Minibinder replacements against a Bacillota ribonuclease P protein

The binder covered a lysine- and arginine-rich surface of the ribonuclease P protein component from Bacillota, including an aromatic patch and the edge of a β-strand. Its second helix lay across the patch, and its acidic tail paired with the strand. All structures and outcomes here were computed, and none was checked by experiment.

Target sequence: MKRSFRLRKNDEFQRVYRRGIPAYDRDFKIIGFRNHLGHNRYGFSLSKKFGKAHERNRTKRRLREIVRAHEQTFPQSFDYVILPKPSAKTCTFQQLEQSLLHCLAQWKKRMETKTKRSETPTQRNMPSSQTKAENNTTESTANAAFHAVADSVVKESHLL

Starting binder: HLTPDERFRRDMARAIRAFQRYLREEGARASAEEIREPYQYLIGHLSWILYDYENADDELDID

Computed backbone of the complex, before any changes:
């Protein structure tokens, strides 16, 4: 991957974290924030607890190859931060590729939805901060539904 | 400045409310099969909120 296509500085990563549109998948989080460069930049962020140094470096190499091979699939003029979970260590290359592209598809969908509704390019979550008043209004009627969904979600979260 | 616990609770609640909003709006006319993808997205999202909480104090290896 060309040096000009890499996020390098901590403040560049922090800007994407704070202001980017996130999307989530079993193995990945992708956060993207529009730039004005006419091309994409890519950064990879792994917790030190992800694994040993050689495991982290191997994962970064594999992800760089996937991004390079599929660059045309990424919407242009964005800074992307790609975060793998430890589950990525046990993926074959094909599994890793499929998972990353699936997460990118979710990110594109969220980017398109955000653009149609958009006033503020913020939060990692779908627009919960923008709906605070609605949440208050529906909170009493949703309490039973909330608990049922939360219980179901907790049981399912261990499968991802 | 939210504590990690406060952030976790806030982010979980926001993710669930966003899915409830989907069910009221786009999902109101959706078949069970059409809801599967938004549901799986919610599962992935909540899993990430938990992962971030568990690793809130971890050092990051950035490219």
């Amino acid at each position: 991957m060309k040096r000009s296509f890499r996020l390098r500085k901590n403040d560049e990563f922090q800007r994407v974290y704070r202001r980017g549109i996130p999307a989530y998948d079993r193995d990945f989080k992708i956060i993207g924030f529009r730039n004005h460069l006419g091309h994409n930049r890519y950064g990879f962020s792994l917790s030190k607890k992800f694994g040993k140094a050689h495991e982290r470096n191997r994962t970064k190499r594999r992800l760089r190859e996937i991004v390079r091979a599929h660059e045309q699939t990424f919407p242009q003029s964005f800074d992307y931060v790609i975060l793998p979970k430890p589950s990525a260590k046990t993926c074959t290359f094909q599994q890793l590729e499929q998972s990353l592209l699936h997460c990118l598809a979710q990110w594109k969908k969220r980017m398109e939805t955000k653009t149609k509704r958009s006033e503020t390019p913020t939060q990692r979550n779908m627009p919960s901060s923008q709906t605070k008043a609605e949440n208050n209004t529906t909170e009493s009627t949703a309490n039973a539904a909330f608990h049922a969904v939360a219980d179901s979600v907790v049981k399912e979260s261990h499968l991802l | 400045h939210l504590t990690p616990d406060e952030r976790f609770r806030r982010d979980m609640a926001r993710a669930i409310r966003a899915f409830q909003r989907y069910l009221r709006e786009e999902g109101a006319r959706a078949s069970a099969e059409e809801i599967r993808e938004p549901y799986q997205y919610l599962i992935g999202h909540l899993s990430w909120i938990l992962y971030d909480y568990e690793n809130a104090d971890d050092e990051l290896d950035i490219d």

At the start, binder W48 nestled among target Y24, F28, K29 and L83 to K85, with binder Y41, H45 and Y51 packed nearby. In the tail, binder E59, D61 and D63 made backbone hydrogen bonds to target K48, L46 and F44. Each candidate was built on the running best and compared with it, and replacements always refer to binder positions.

The first candidate carried Q20A, in the first helix, where glutamine grazed target A142 and F146. Predicted binding was essentially unchanged. Alanine made no lasting contact, so those light touches probably mattered little.

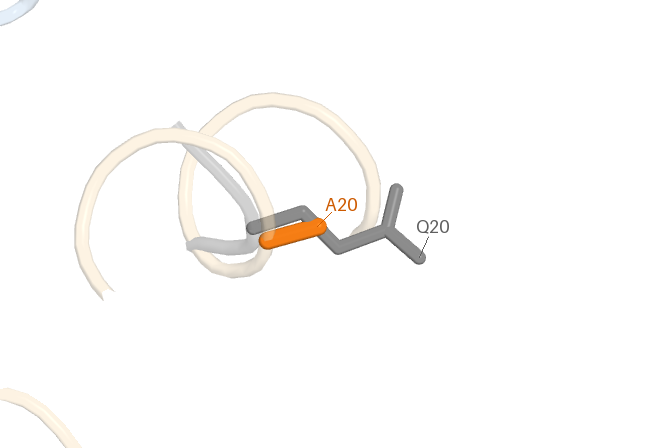
Q20A, with no target residue near enough to draw; close-ups show the old side chain in gray, the new in orange and target residues in blue. Each close-up shows one of several predicted models, with close polar atoms joined by dashes; only those that persist from model to model count as bonds in the text.

Y51M replaced a second-helix tyrosine that rested on target K85 and P86. The modelled interface deteriorated. Methionine reached the same two residues, but a flexible chain may cover proline and the lysine stem less well than a flat ring.

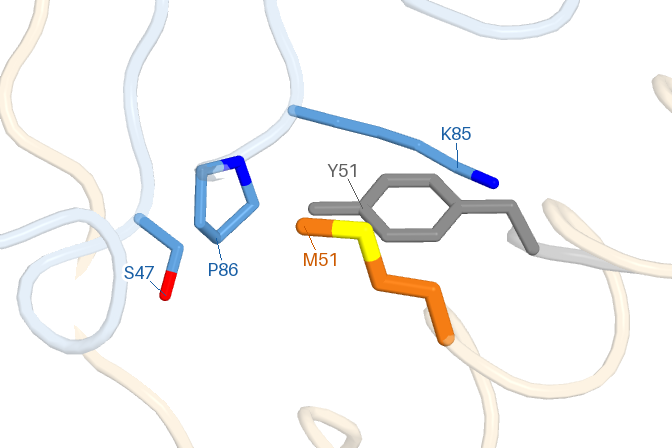
Y51M with target S47, K85 and P86.

In the same helix, H45Q changed a histidine lying against target Y24. The modelled interaction stayed about as strong. Glutamine also packed on that tyrosine, suggesting that the contact did not require a ring.

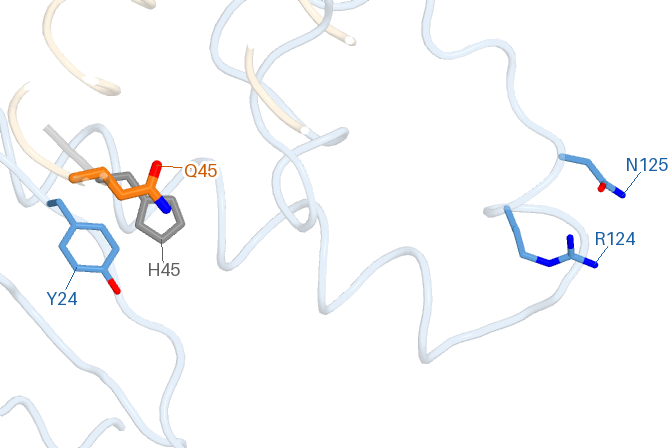
H45Q with target Y24, R124 and N125.

D63Y altered the terminal aspartate, which paired with the backbone of target F44 and formed a salt bridge with target R64. It was predicted to weaken binding. Tyrosine only brushed its neighbours, both interactions vanished, and binder E59 lost its backbone bond to target K48. A bulky, neutral end apparently loosened the tail.

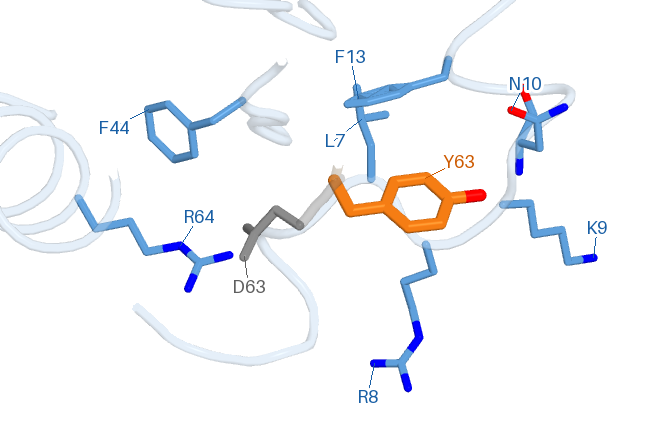
D63Y with target residues including L7, F13, F44 and R64.

P38E replaced a second-helix proline that had no consistent target contact. The modelled interface improved greatly, and this candidate became the running best. Glutamate formed salt bridges with target K109 and R110, while the pose shifted and binder E37 lost a hydrogen bond to target Q106. The new charge pairs likely drove the gain, though removing proline may also have eased the helix.

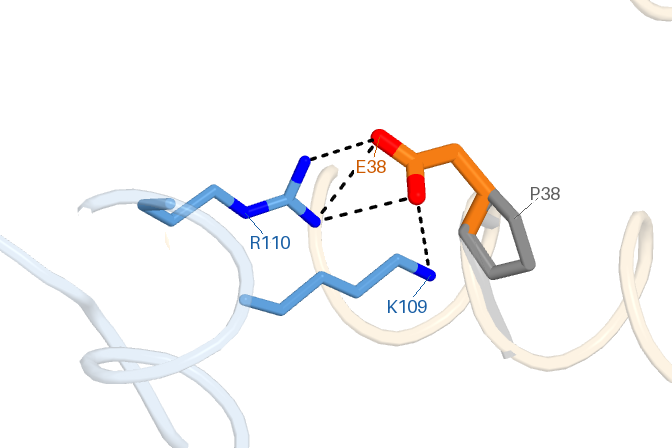
P38E with target K109 and R110.

With P38E in place, R24E reversed the charge of a first-helix residue that skimmed target F146. Predicted binding hardly moved. Glutamate found no partner, and although binder Y41 gained a hydrogen bond to the backbone of target Y24 and binder R21 moved away from the like-charged target R117, neither brought a net benefit.

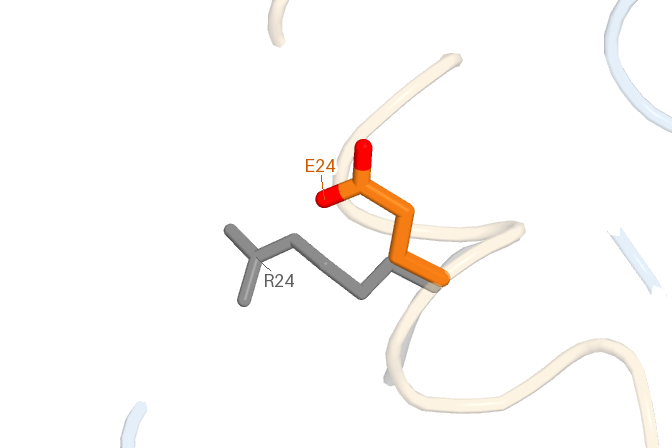
R24E, with no target residue close enough to show.

E26N neutralized a first-helix glutamate with no regular target partner. The modelled interface was about as good as before. Asparagine was equally unengaged, as might be expected away from the contact surface.

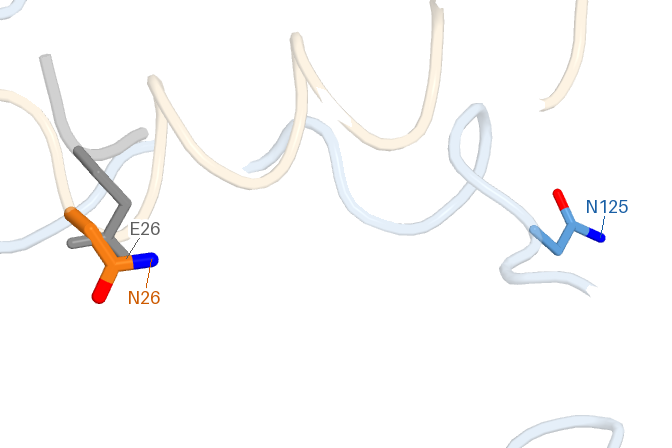
E26N with target N125.

D52P changed the second-helix aspartate that formed a salt bridge with target K29. The modelled interaction got much weaker. That bridge disappeared, as did the one between binder E38 and target K109, and new contacts from binder Y53 to target S45 and S47 did not compensate. Proline cannot donate a helical hydrogen bond, so distortion probably added to the cost of the lost charge.

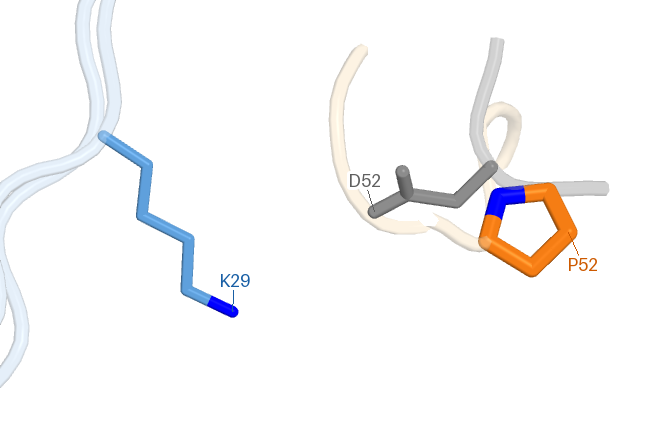
D52P with target K29.

In the tail strand, L60M replaced a leucine in slight contact with target Y17 and S45 to S47. It left predicted binding about level. Methionine packed more fully along target S45 to S47, but the added contact brought no evident gain.

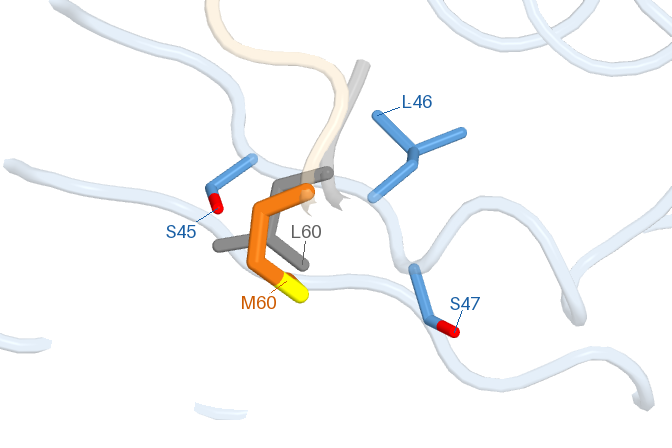
L60M with target S45, L46 and S47.

The next candidate combined R17E, at a first-helix position without stable contacts, and D63P, at the aspartate that engaged target F44, K60 and R64. Together they were predicted to diminish binding. Binder E17 remained free, while proline packed on target F13 and gave up the backbone bond and salt bridge. Binder E59 also lost both of its bonds to target K48. The disrupted tail seemed the likelier cause, although neither replacement was tested alone.

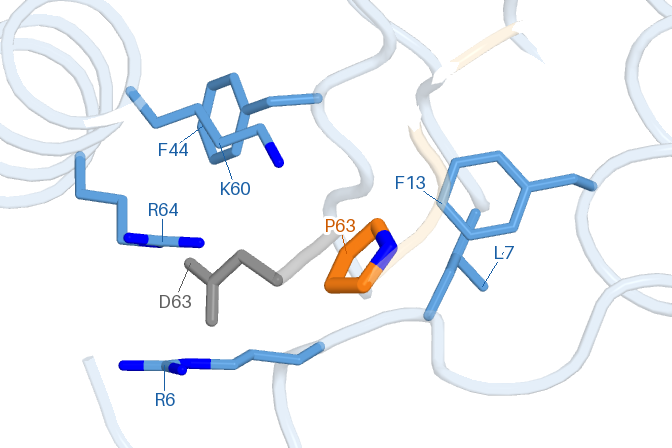
D63P with target residues including F13, F44, K60 and R64.

E26D shortened the unpartnered glutamate of the first helix. The modelled interaction was little changed. Aspartate made no lasting contact either, and a new salt bridge between binder D63 and target R6 made no clear difference.

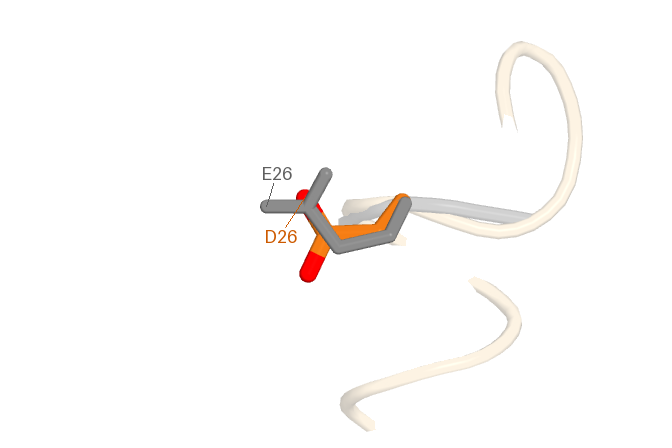
E26D, with no target residue within drawing range.

E59D and D63E were then made together. Binder E59, in the loop before the strand, held target K48 by packing, a backbone bond and a salt bridge, while binder D63 engaged target F44, K60 and R64. The modelled interface deteriorated. Binder E63 kept those contacts and added a salt bridge to target K60, but binder D59 kept only its backbone bond. Aspartate may have been too short for the lysine, though the pair could not be separated.

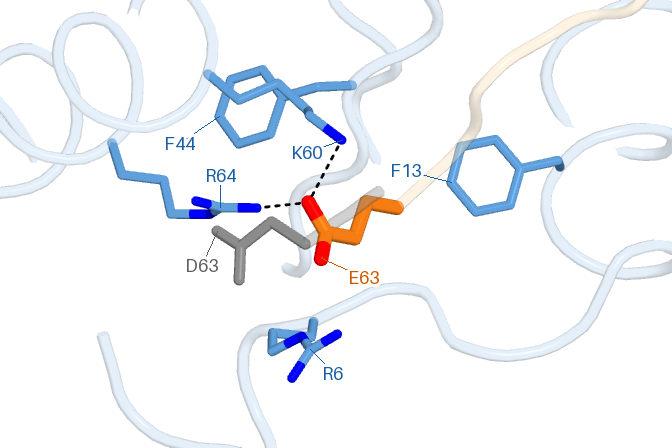
D63E with target R6, F13, F44, K60 and R64.

E38L put leucine in place of the glutamate that bridged target K109 and R110. This was predicted to weaken binding sharply. In a shifted pose, leucine packed on target A142, N143 and F146, and binder Y41 lost contact with target R110. Hydrophobic packing was apparently a poor substitute for the charge pairs.

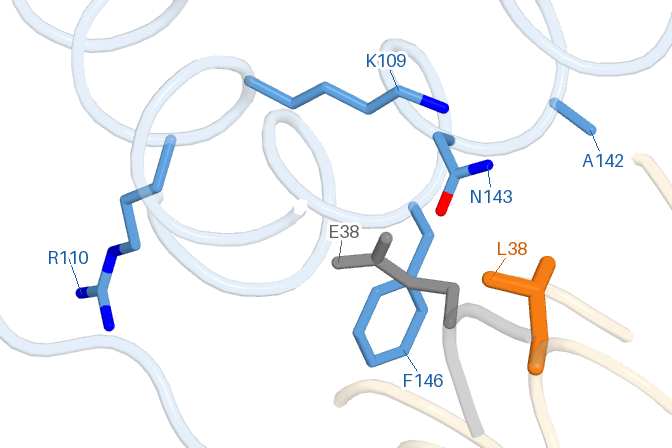
E38L with target K109, R110, A142, N143 and F146.

E59Q removed the charge, but kept the length, of the glutamate holding target K48. The modelled interaction got weaker. Glutamine lost all contact with that lysine and only grazed target L46 and S47. Together with the aspartate result, this suggested that the position needed both charge and reach.

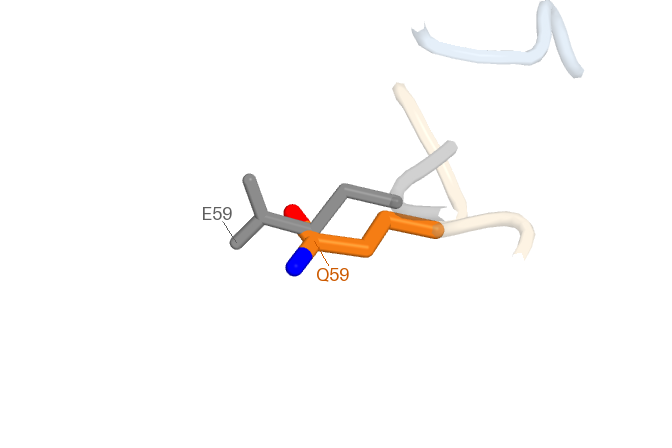
E59Q, with no target residue near enough to appear.

I62E replaced a strand isoleucine that packed on target F13 and S45. It was predicted to boost binding and was carried forward alongside P38E. Glutamate still lay against target F13, and it also packed on target Y17 and hydrogen-bonded to target N10 and Y17. Binder D58 traded bonds to the target backbone for a salt bridge with target K49, and binder D63 gained one with target K60. The site probably suited a side chain with a nonpolar stem and a polar tip.

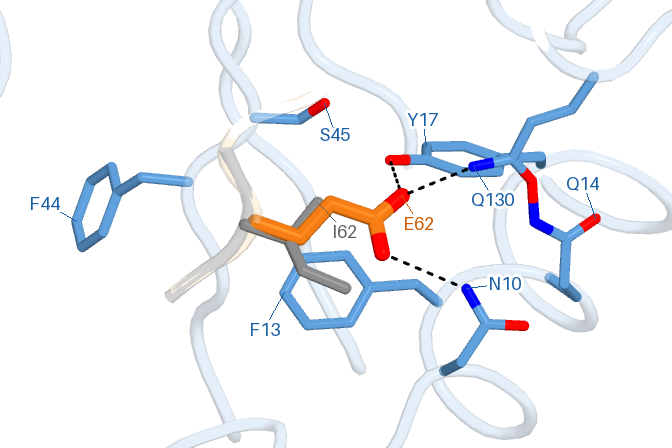
I62E with target residues including N10, F13, Y17 and S45.

G44D and N55T came together in the second helix, where the glycine had lightly touched target Y24 and D25, and the asparagine target S47 and K49. The modelled interface improved, and both were kept. Binder D44 packed on target D25 and R26 and hydrogen-bonded to the backbone of the latter, while binder T55 packed on target S47. Binder Y41 lost its contact with target A23. Either replacement could have helped by firming up a marginal contact.

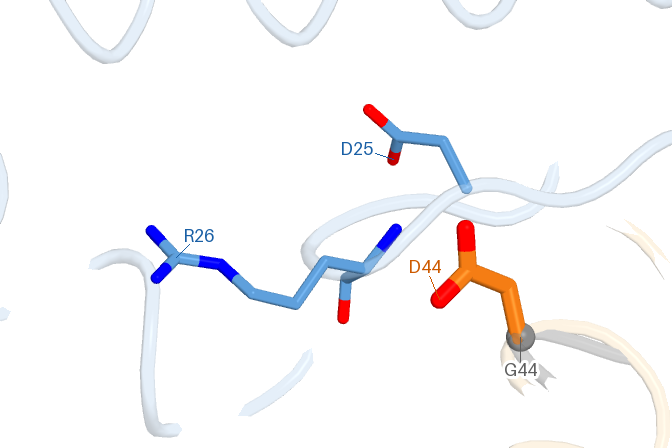
G44D with target D25 and R26.

The best design overall carried P38E, G44D, N55T and I62E. It was predicted to bind far more strongly than the start, with a confidently modelled interface.

Final binder: HLTPDERFRRDMARAIRAFQRYLREEGARASAEEIREEYQYLIDHLSWILYDYETADDELDED

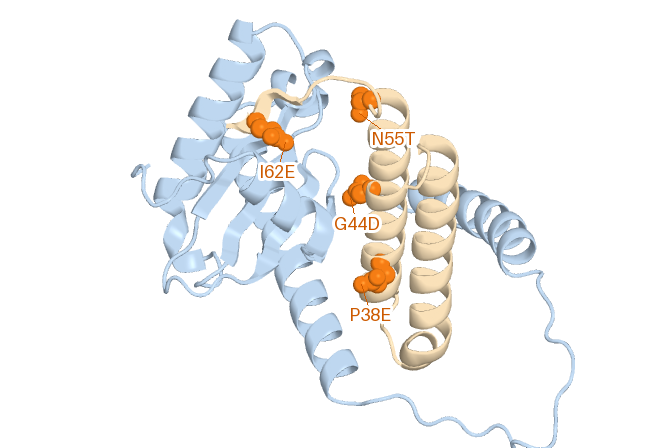
The final complex, with the target in pale blue, the binder in pale orange and side chains that differ from the start as orange spheres.

The predictions favored an aromatic second helix flanked by well-placed acids. Binder W48 and Y41 made broad contacts, though neither was varied, and tyrosine outperformed methionine at binder position 51 against target K85 and P86. Glutamate was preferred at binder position 38 for target K109 and R110, at 59 for target K48, and at 62 for target N10 and Y17. Aspartate was favored at binder position 52 for target K29 and at 63 for target R64, and D44 and T55 were supported as a pair. The tested first-helix positions 20, 24 and 26 offered little. The models argued against proline at binder position 52, leucine at 38, and changes that cost the tail its salt bridges or its backbone pairing with the target strand.